Sequence edits to an antibody Fv against a HigB family toxin from Hymenobacter

Target, a HigB family toxin of a type II toxin-antitoxin system, from Hymenobacter: MVIIKLQPLRDFIAAYPDARASLSQWITTVEQADWGTPNELKSVYPNASLVANDRVVFNISGNRYRLVVLIIYRVRTVFIRFIGPHSAYDQLDVATV

Starting design, an antibody Fv with heavy and light variable domains, each numbered sequentially along its chain: VH: QVQLVQSGAEVKKPGSSVKVSCKASGGTSPLRSASWVRQAPGQGLEWMGWILAVTEYPNYAQKFQGRVIITADESSNTAYMELNSLKSEDTAVYYCAKDVNFPVKVGGRIRIKSDPIWGQGTMVTVSS VL: DIVLTQTPLSLPVSLGDQASISCRSSQSLLHSNGNTYLHWYLQKPGQSPKLLIYKVSNRASGVPDRFSGSGSGTDFTLKISRVEAEDLGVYFCSQDLSFSAKTFGAGTKLELK

A model of the two together, with the target as the first chain:
């Protein structure tokens, strides 16, 4: 998969250094993946939440942080939509972010 | 046309340190990751570690944990490997490599983001 | 660490011979995503290693079809159907099942009798 605009993840790591290892692992896994369907993604991340409008929510550093992405499977492309603490995530409309 | 260009050969004394550089040039893609592999004269390949440049997150082989420091500077497209407390057994050619990218499907097509690329190698000789 | 054991360590051949190189892993290289992360490299004298085969059986760009890879789980084979002079050198298997723990086999030297 191709991840677009990694700057939000770099900025998040600067603010939340304990996310560095888990986000680095997530980036590596996603860039090595060839997911053509949501089910293929779920086989690697069974705890990821599939949400409306092709959003996927990942847990980062256990339950501390949420990562929301938009995935266009046909072109193997992932857009970063939100990264933040669980409390900030609870205020989102995930389908529109 | 992407090349990995490494710093020149070095001669070191036991107990000293060496820092080898690896610059990516000739392409449009930034250096995303870099691996470091060494080869002692007449011996096989030994993986030392790698770094994800965008997050500056290194991973080290257990054998080198505590002696090796791998860093990257995304702005200069350069990765570095520093090996401390050198011994005569550390005499080797040190390679940087861009990791293998796997084929991905784009619009029903398979594409490869990049081919694997190795630097020219840097000879490090440790002798008293 | 995952140990890769190559056999033979030296393989003398005549040009035109078939050649077969084995690589055995101390544990399965099959990932939960269905891929098997076993690769083959050729290092010619005085050169950096070059990728030949990735993920067991896929030829890298520009690699002739006389090279083929096979195997599964822990046992893998590289075959050369008809050895040419340009094929001489040292062949390494490698694994990167985890990006934090790559390893290489000891190498097999393909050389003229």
């Amino acid at each position: 998969m191709v991840i677009i605009k990694l700057q939000p993840l770099r900025d998040f790591i600067a603010a939340y250094p304990d996310a560095r290892a888990s986000l680095s692992q997530w980036i590596t896994t996603v860039e090595q993946a060839d997911w053509g369907t949501p089910n293929e993604l779920k086989s690697v991340y069974p705890n990821a939440s599939l949400v409306a409008n092709d959003r996927v929510v990942f847990n980062i550093s256990g339950n501390r942080y949420r990562l929301v992405v938009l995935i266009i499977y046909r072109v193997r492309t992932v857009f970063i939509r939100f990264i933040g603490p669980h409390s900030a995530y609870d205020q989102l409309d995930v389908a529109t972010v | 046309q992407v090349q990995l260009v490494q710093s020149g050969a070095e001669v070191k004394k036991p107990g000293s340190s060496v820092k080898v550089s690896c610059k990516a040039s000739g392409g449009t893609s930034p250096l995303r990751s870099a691996s470091w592999v060494r080869q002692a004269p007449g011996q096989g390949l030994e993986w030392m570690g790698w770094i994800l440049a965008v997050t500056e997150y290194p991973n080290y082989a257990q054998k080198f944990q505590g002696r090796v420091i791998i860093t990257a500077d995304e702005s200069s497209n350069t990765a570095y490997m520093e090996l401390n407390s050198l011994k005569s057994e550390d005499t080797a050619v040190y390679y940087c490599a861009k990791d293998v990218n796997f084929p991905v499907k784009v619009g029903g097509r398979i594409r490869i983001k990049s081919d694997p690329i190795w630097g020219q190698g840097t000879m490090v000789t440790v002798s008293s | 660490d995952i140990v890769l054991t190559q056999t033979p360590l030296s393989l003398p051949v005549s040009l035109g011979d078939q050649a077969s190189i084995s690589c055995r892993s101390s544990q399965s290289l099959l990932h939960s995503n269905g891929n098997t992360y076993l690769h083959w490299y050729l290092q010619k004298p005085g050169q950096s290693p070059k990728l030949l085969i990735y993920k067991v059986s896929n030829r890298a760009s520009g690699v002739p079809d006389r090279f083929s890879g096979s195997g599964s789980g822990t046992d893998f084979t590289l075959k050369i159907s008809r050895v040419e002079a340009e094929d001489l050198g040292v062949y390494f298997c490698s694994q990167d099942l985890s990006f934090s723990a790559k390893t290489f086999g000891a190498g097999t030297k393909l050389e003229l009798k």

Every structure and every effect on binding described here is computed by a structural model, not measured; the effects are likely but unverified.

1. The paired edits heavy L52Y and heavy P103T appear strongly detrimental to predicted binding, so the starting design is kept. Heavy L52, in CDR-H2, packs against S24 and I27 of the target, while heavy P103, in CDR-H3, has no steady target contact. With both edits in place the model no longer settles on a reliable arrangement of the complex. Tyrosine is bulkier than leucine and carries a polar hydroxyl, so it may fit poorly beside I27, but the two edits are not separated.

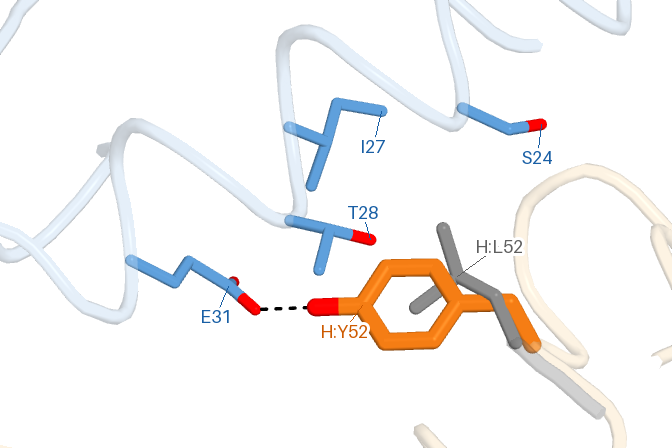
Close-up of heavy L52Y beside target residues S24, I27, T28 and E31, with the old side chain in gray, the new one in orange and the target in blue. These views use one predicted model apiece and draw its polar contacts as dashes; the text counts only contacts that most of the models share.

2. Assessed with heavy Y57T and heavy P103S together, the binder is predicted to fall far short of the best design so far, which is still the starting design. Heavy Y57, in CDR-H2, lies over R20, A21 and S24 of the target; heavy P103 again starts without a steady contact. The variant gives no dependable pose. Threonine is much smaller than tyrosine and has no ring, which probably leaves the surface around R20 and A21 poorly covered, though P103S may contribute.

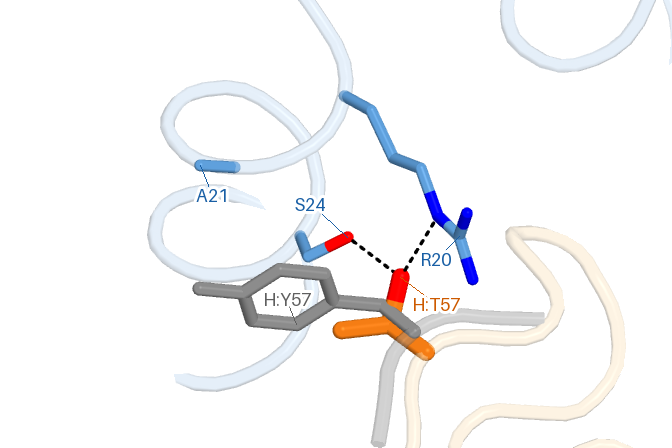
Close-up of heavy Y57T beside target residues R20, A21 and S24.

3. Following heavy V106E, the target is predicted to be bound better than by the best design so far, and the edit is carried forward. Heavy position 106, in CDR-H3, has no steady target contact as valine or as glutamate, so any benefit must be indirect. Contacts appear elsewhere in the heavy chain: the R32 side chain hydrogen-bonds to the backbone of target I3, the N101 side chain to the backbone of target E31, and the I112 backbone to target D34. The contacts do not show how a glutamate at 106 would bring these about.

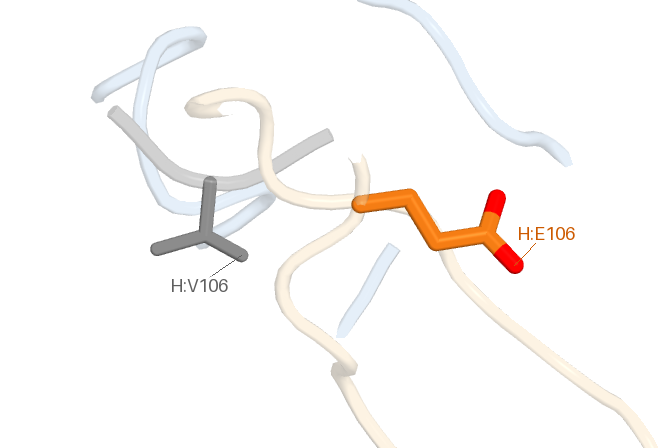
Close-up of heavy V106E, with the old binder laid onto the new pose; no target residue is close enough to be drawn.

4. Variant heavy N101Y behaves, in the prediction, as a binder equivalent to the best design so far, and the edit is not kept. Heavy N101, in CDR-H3, hydrogen-bonds through its side chain to the backbone of target E31; tyrosine instead packs against E31 and Q32 of the target. Heavy I110 also comes to rest on target R76 and heavy R111 on target D34, while heavy R32 loses its hydrogen bond to the backbone of target I3. Gains and losses may roughly offset one another.

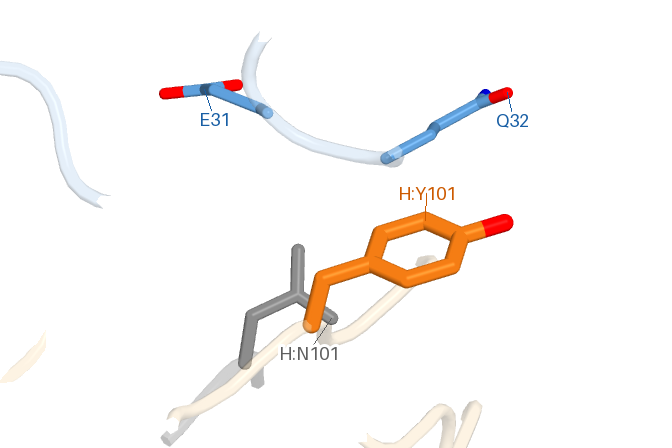
Close-up of heavy N101Y beside target residues E31 and Q32.

5. Affinity of the binder for the target following heavy V54P, with the best design so far as reference, is predicted to decrease sharply; the edit is dropped. Heavy V54, in CDR-H2, packs on L6 and R10 of the target. Proline is also nonpolar, yet the modelled complex loses its definition. Because this edit stands alone, the loss can be assigned to it. Proline's ring restricts the backbone, which may disturb the shape of the loop.

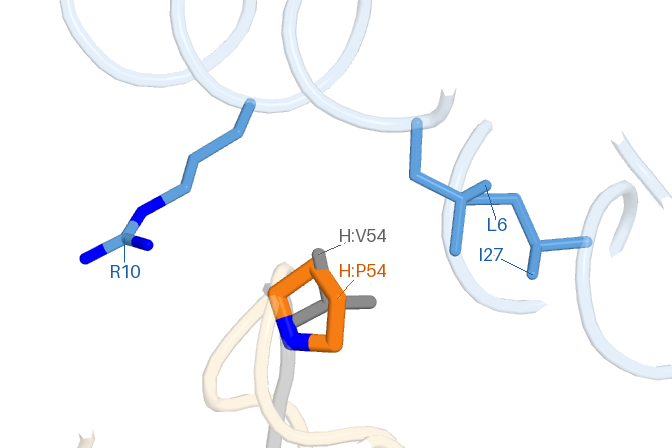
Close-up of heavy V54P beside target residues L6, R10 and I27.

6. The edits heavy Y57E and heavy R109D, made together, appear strongly detrimental to predicted binding, and neither is kept. Heavy Y57 covers R20, A21 and S24 of the target, and heavy R109, in CDR-H3, sits near target R76, a residue of like charge. On charge alone both edits might look helpful, since each places an acid near a target arginine. The model nevertheless finds no trustworthy pose. Losing the broad aromatic side chain at 57 is a plausible cause, but R109D cannot be excluded.

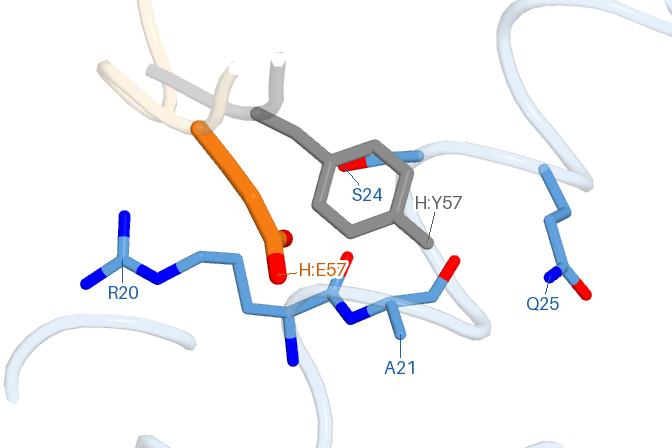
Close-up of heavy Y57E, with the variant laid onto the earlier design's pose, beside target residues R20, A21, S24 and Q25.

7. Assessed with heavy R32Q and heavy L52M, the binder is predicted to underperform the best design so far by a wide margin, and both edits are dropped. Heavy R32, in CDR-H1, forms a salt bridge with target E31, packs on target L6 and hydrogen-bonds through its side chain to the backbone of target I3. Heavy L52 packs on target S24 and I27. The variant's pose is not reliable. Glutamine is uncharged and cannot replace the salt bridge, which may account for much of the loss; methionine remains nonpolar, but its share is unknown.

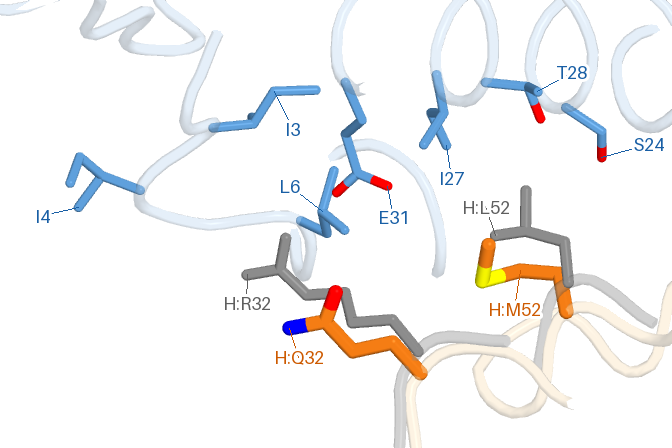
Close-up of heavy L52M and heavy R32Q, with the variant laid onto the earlier design's pose, beside target residues including L6, S24, I27 and E31.

8. Following heavy V54E and light N33F, the target is predicted to be bound far worse than by the best design so far, which remains unchanged. Heavy V54 packs on L6 and R10 of the target; light N33, in CDR-L1, packs on target V44. No firm pose emerges for the variant. Glutamate could in principle attract R10, but it also sets a charge against the nonpolar L6, a likely penalty. The larger phenylalanine in the light chain may add to the problem.

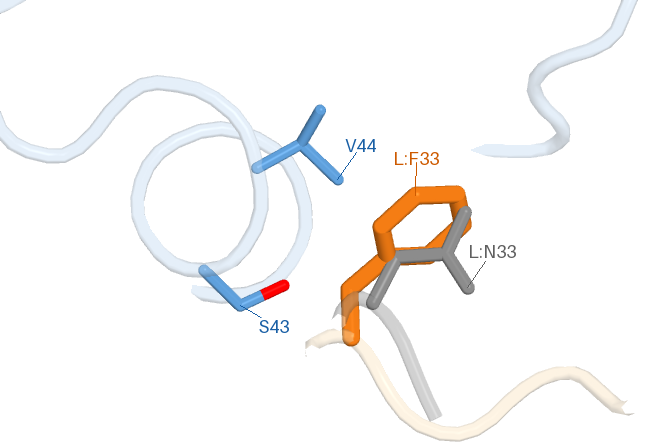
Close-up of light N33F, with the variant laid onto the earlier design's pose, beside target residues S43 and V44.

9. Variant heavy Y57H with light N33T behaves as a severely compromised binder in the prediction, and neither edit is carried forward. Heavy Y57 packs on target R20, A21 and S24, and light N33 on target V44. Once more the model cannot place the complex with certainty. Histidine keeps an aromatic ring but is smaller and more polar than tyrosine, so it probably covers less of this surface. The contribution of N33T is not isolated.

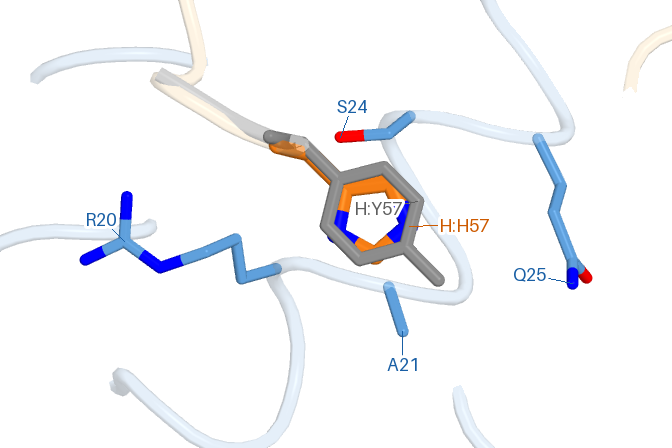
Close-up of heavy Y57H beside target residues R20, A21, S24 and Q25.

10. Affinity of the binder for the target following heavy V54I and light D96N, with the best design so far as reference, is predicted to increase; both edits are carried forward. Heavy I54 packs on the same target residues as V54 did, L6 and R10, and its slightly larger nonpolar side chain may fill that site better. Light position 96, in CDR-L3, has no steady target contact before or after. The prediction improves even though three heavy-chain hydrogen bonds disappear: from the N101 side chain to the backbone of target E31, and from the backbones of I110 and I112 to target R76 and D34. Which edit helps is not resolved.

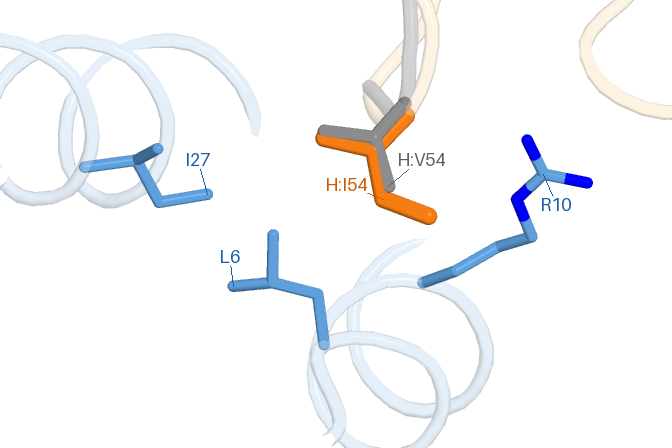
Close-up of heavy V54I beside target residues L6, R10 and I27.

11. The edit light F99H appears detrimental to predicted binding and is not kept. Light F99, in CDR-L3, packs on T28, T29 and Q32 of the target, whereas histidine retains only Q32. A new hydrogen bond from the backbone of heavy I110 to target R76 does not make up the difference. The smaller, more polar ring probably offers less nonpolar surface to the two threonines.

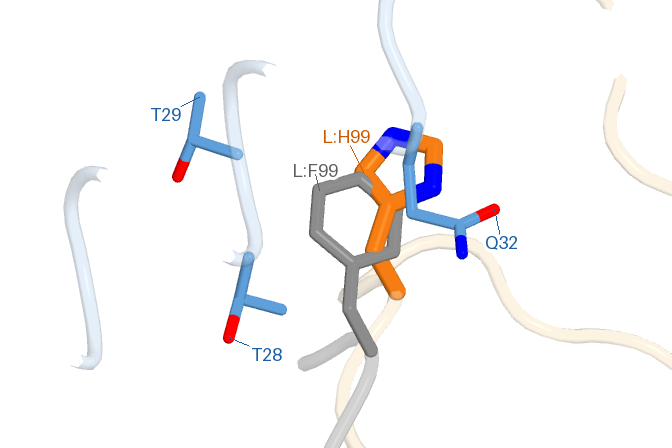
Close-up of light F99H beside target residues T28, T29 and Q32.

12. Assessed with heavy I54R and heavy T55I, the binder is predicted to perform far below the best design so far, and both edits are dropped. Heavy I54 packs on target L6 and R10. Its neighbor T55 packs on target I13, hydrogen-bonds to target S24 and makes a backbone hydrogen bond to target R20. No convincing pose is found for the pair. Arginine at 54 would bring a positive charge towards R10, and isoleucine at 55 lacks the hydroxyl of threonine; either could be at fault.

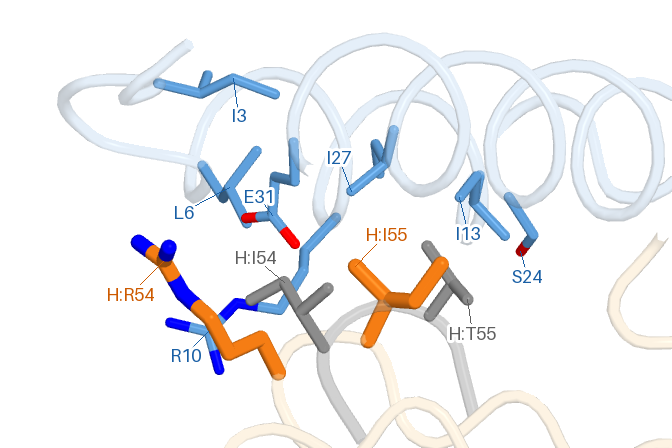
Close-up of heavy T55I and heavy I54R beside target residues including L6, R10, I13 and S24.

13. Following light F99S, the target is predicted to be bound worse than by the best design so far, so phenylalanine stays. In place of its packing on target T28, T29 and Q32, the small serine makes only slight contact with T28 and Q32. The loss of side-chain bulk is the likely reason.

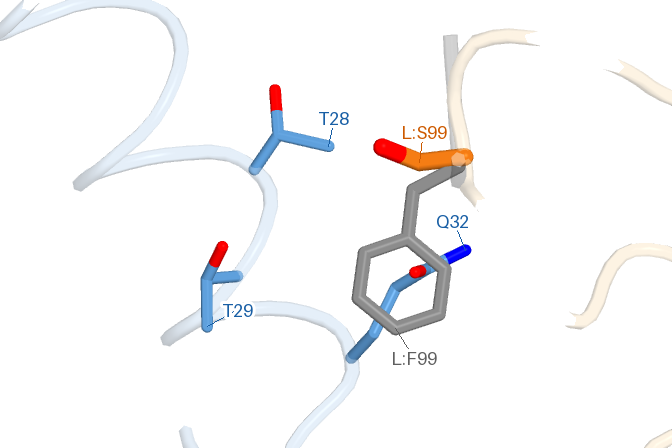
Close-up of light F99S beside target residues T28, T29 and Q32.

14. Variant light F99Q behaves as a compromised binder in the prediction, and the edit is dropped. Glutamine still packs on T28 and Q32 of the target but gives up T29. It is longer than serine, yet it is polar and has no ring, so it is probably a poor substitute for phenylalanine's nonpolar face.

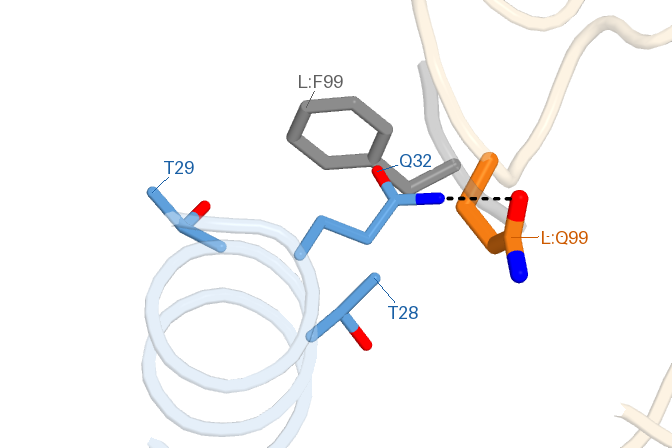
Close-up of light F99Q beside target residues T28, T29 and Q32.

15. Affinity of the binder for the target following heavy E56G and light N33D, with the best design so far as reference, is predicted to increase, and both edits are carried forward. Heavy position 56, in CDR-H2, touches target R20 only lightly before and after, and light position 33 does the same with target V44. Elsewhere, heavy I110 packs on target R76 and the backbone of heavy I112 hydrogen-bonds to target D34, while light F99 no longer packs on target T28. These shifts accompany the improvement, but the local contacts do not explain it or show which edit matters.

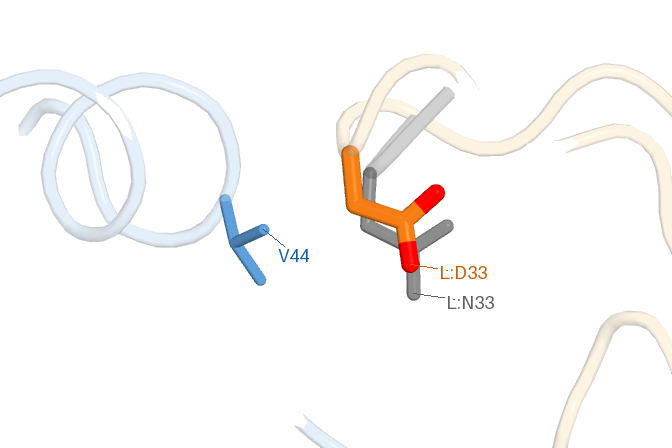
Close-up of light N33D beside target residue V44.

The overall best design is this last one, carrying heavy V54I, E56G and V106E with light N33D and D96N; it is predicted to bind far better than the starting design: VH: QVQLVQSGAEVKKPGSSVKVSCKASGGTSPLRSASWVRQAPGQGLEWMGWILAITGYPNYAQKFQGRVIITADESSNTAYMELNSLKSEDTAVYYCAKDVNFPVKEGGRIRIKSDPIWGQGTMVTVSS VL: DIVLTQTPLSLPVSLGDQASISCRSSQSLLHSDGNTYLHWYLQKPGQSPKLLIYKVSNRASGVPDRFSGSGSGTDFTLKISRVEAEDLGVYFCSQNLSFSAKTFGAGTKLELK

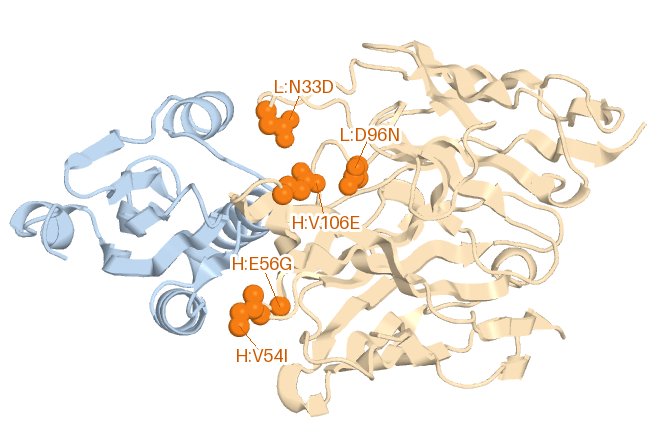
The whole final complex, with the target in pale blue, the binder in pale orange and the side chains that differ from the start as orange spheres.

What this target favors in a binder

The predictions favor a heavy chain whose CDR-H2 carries much of the interface. Position 54 calls for a nonpolar side chain against target L6 and R10: valine serves and isoleucine is in the better design, while proline alone is strongly unfavorable and glutamate and arginine fail in paired edits. Position 57 favors tyrosine over target R20, A21 and S24; threonine, glutamate and histidine all do far worse, though each was tried with a second edit. Leucine at 52 and threonine at 55 are best kept, with the same reservation. Arginine at 32 supplies the charge that pairs with target E31.

In the light chain, position 99 favors phenylalanine. Histidine, serine and glutamine each weaken the prediction on their own, and each loses contact with target T29.

In the final model, heavy E74 pairs with target R10, heavy R111 pairs with target D34, and heavy I110 and I112 pack around the target's R76; these four were never varied. Heavy position 101 tolerates asparagine or tyrosine. Heavy V106E shows that a residue without direct contact can still matter. What to avoid, above all, is trading the well-packed side chains at heavy 54 and 57 and light 99 for small or polar ones.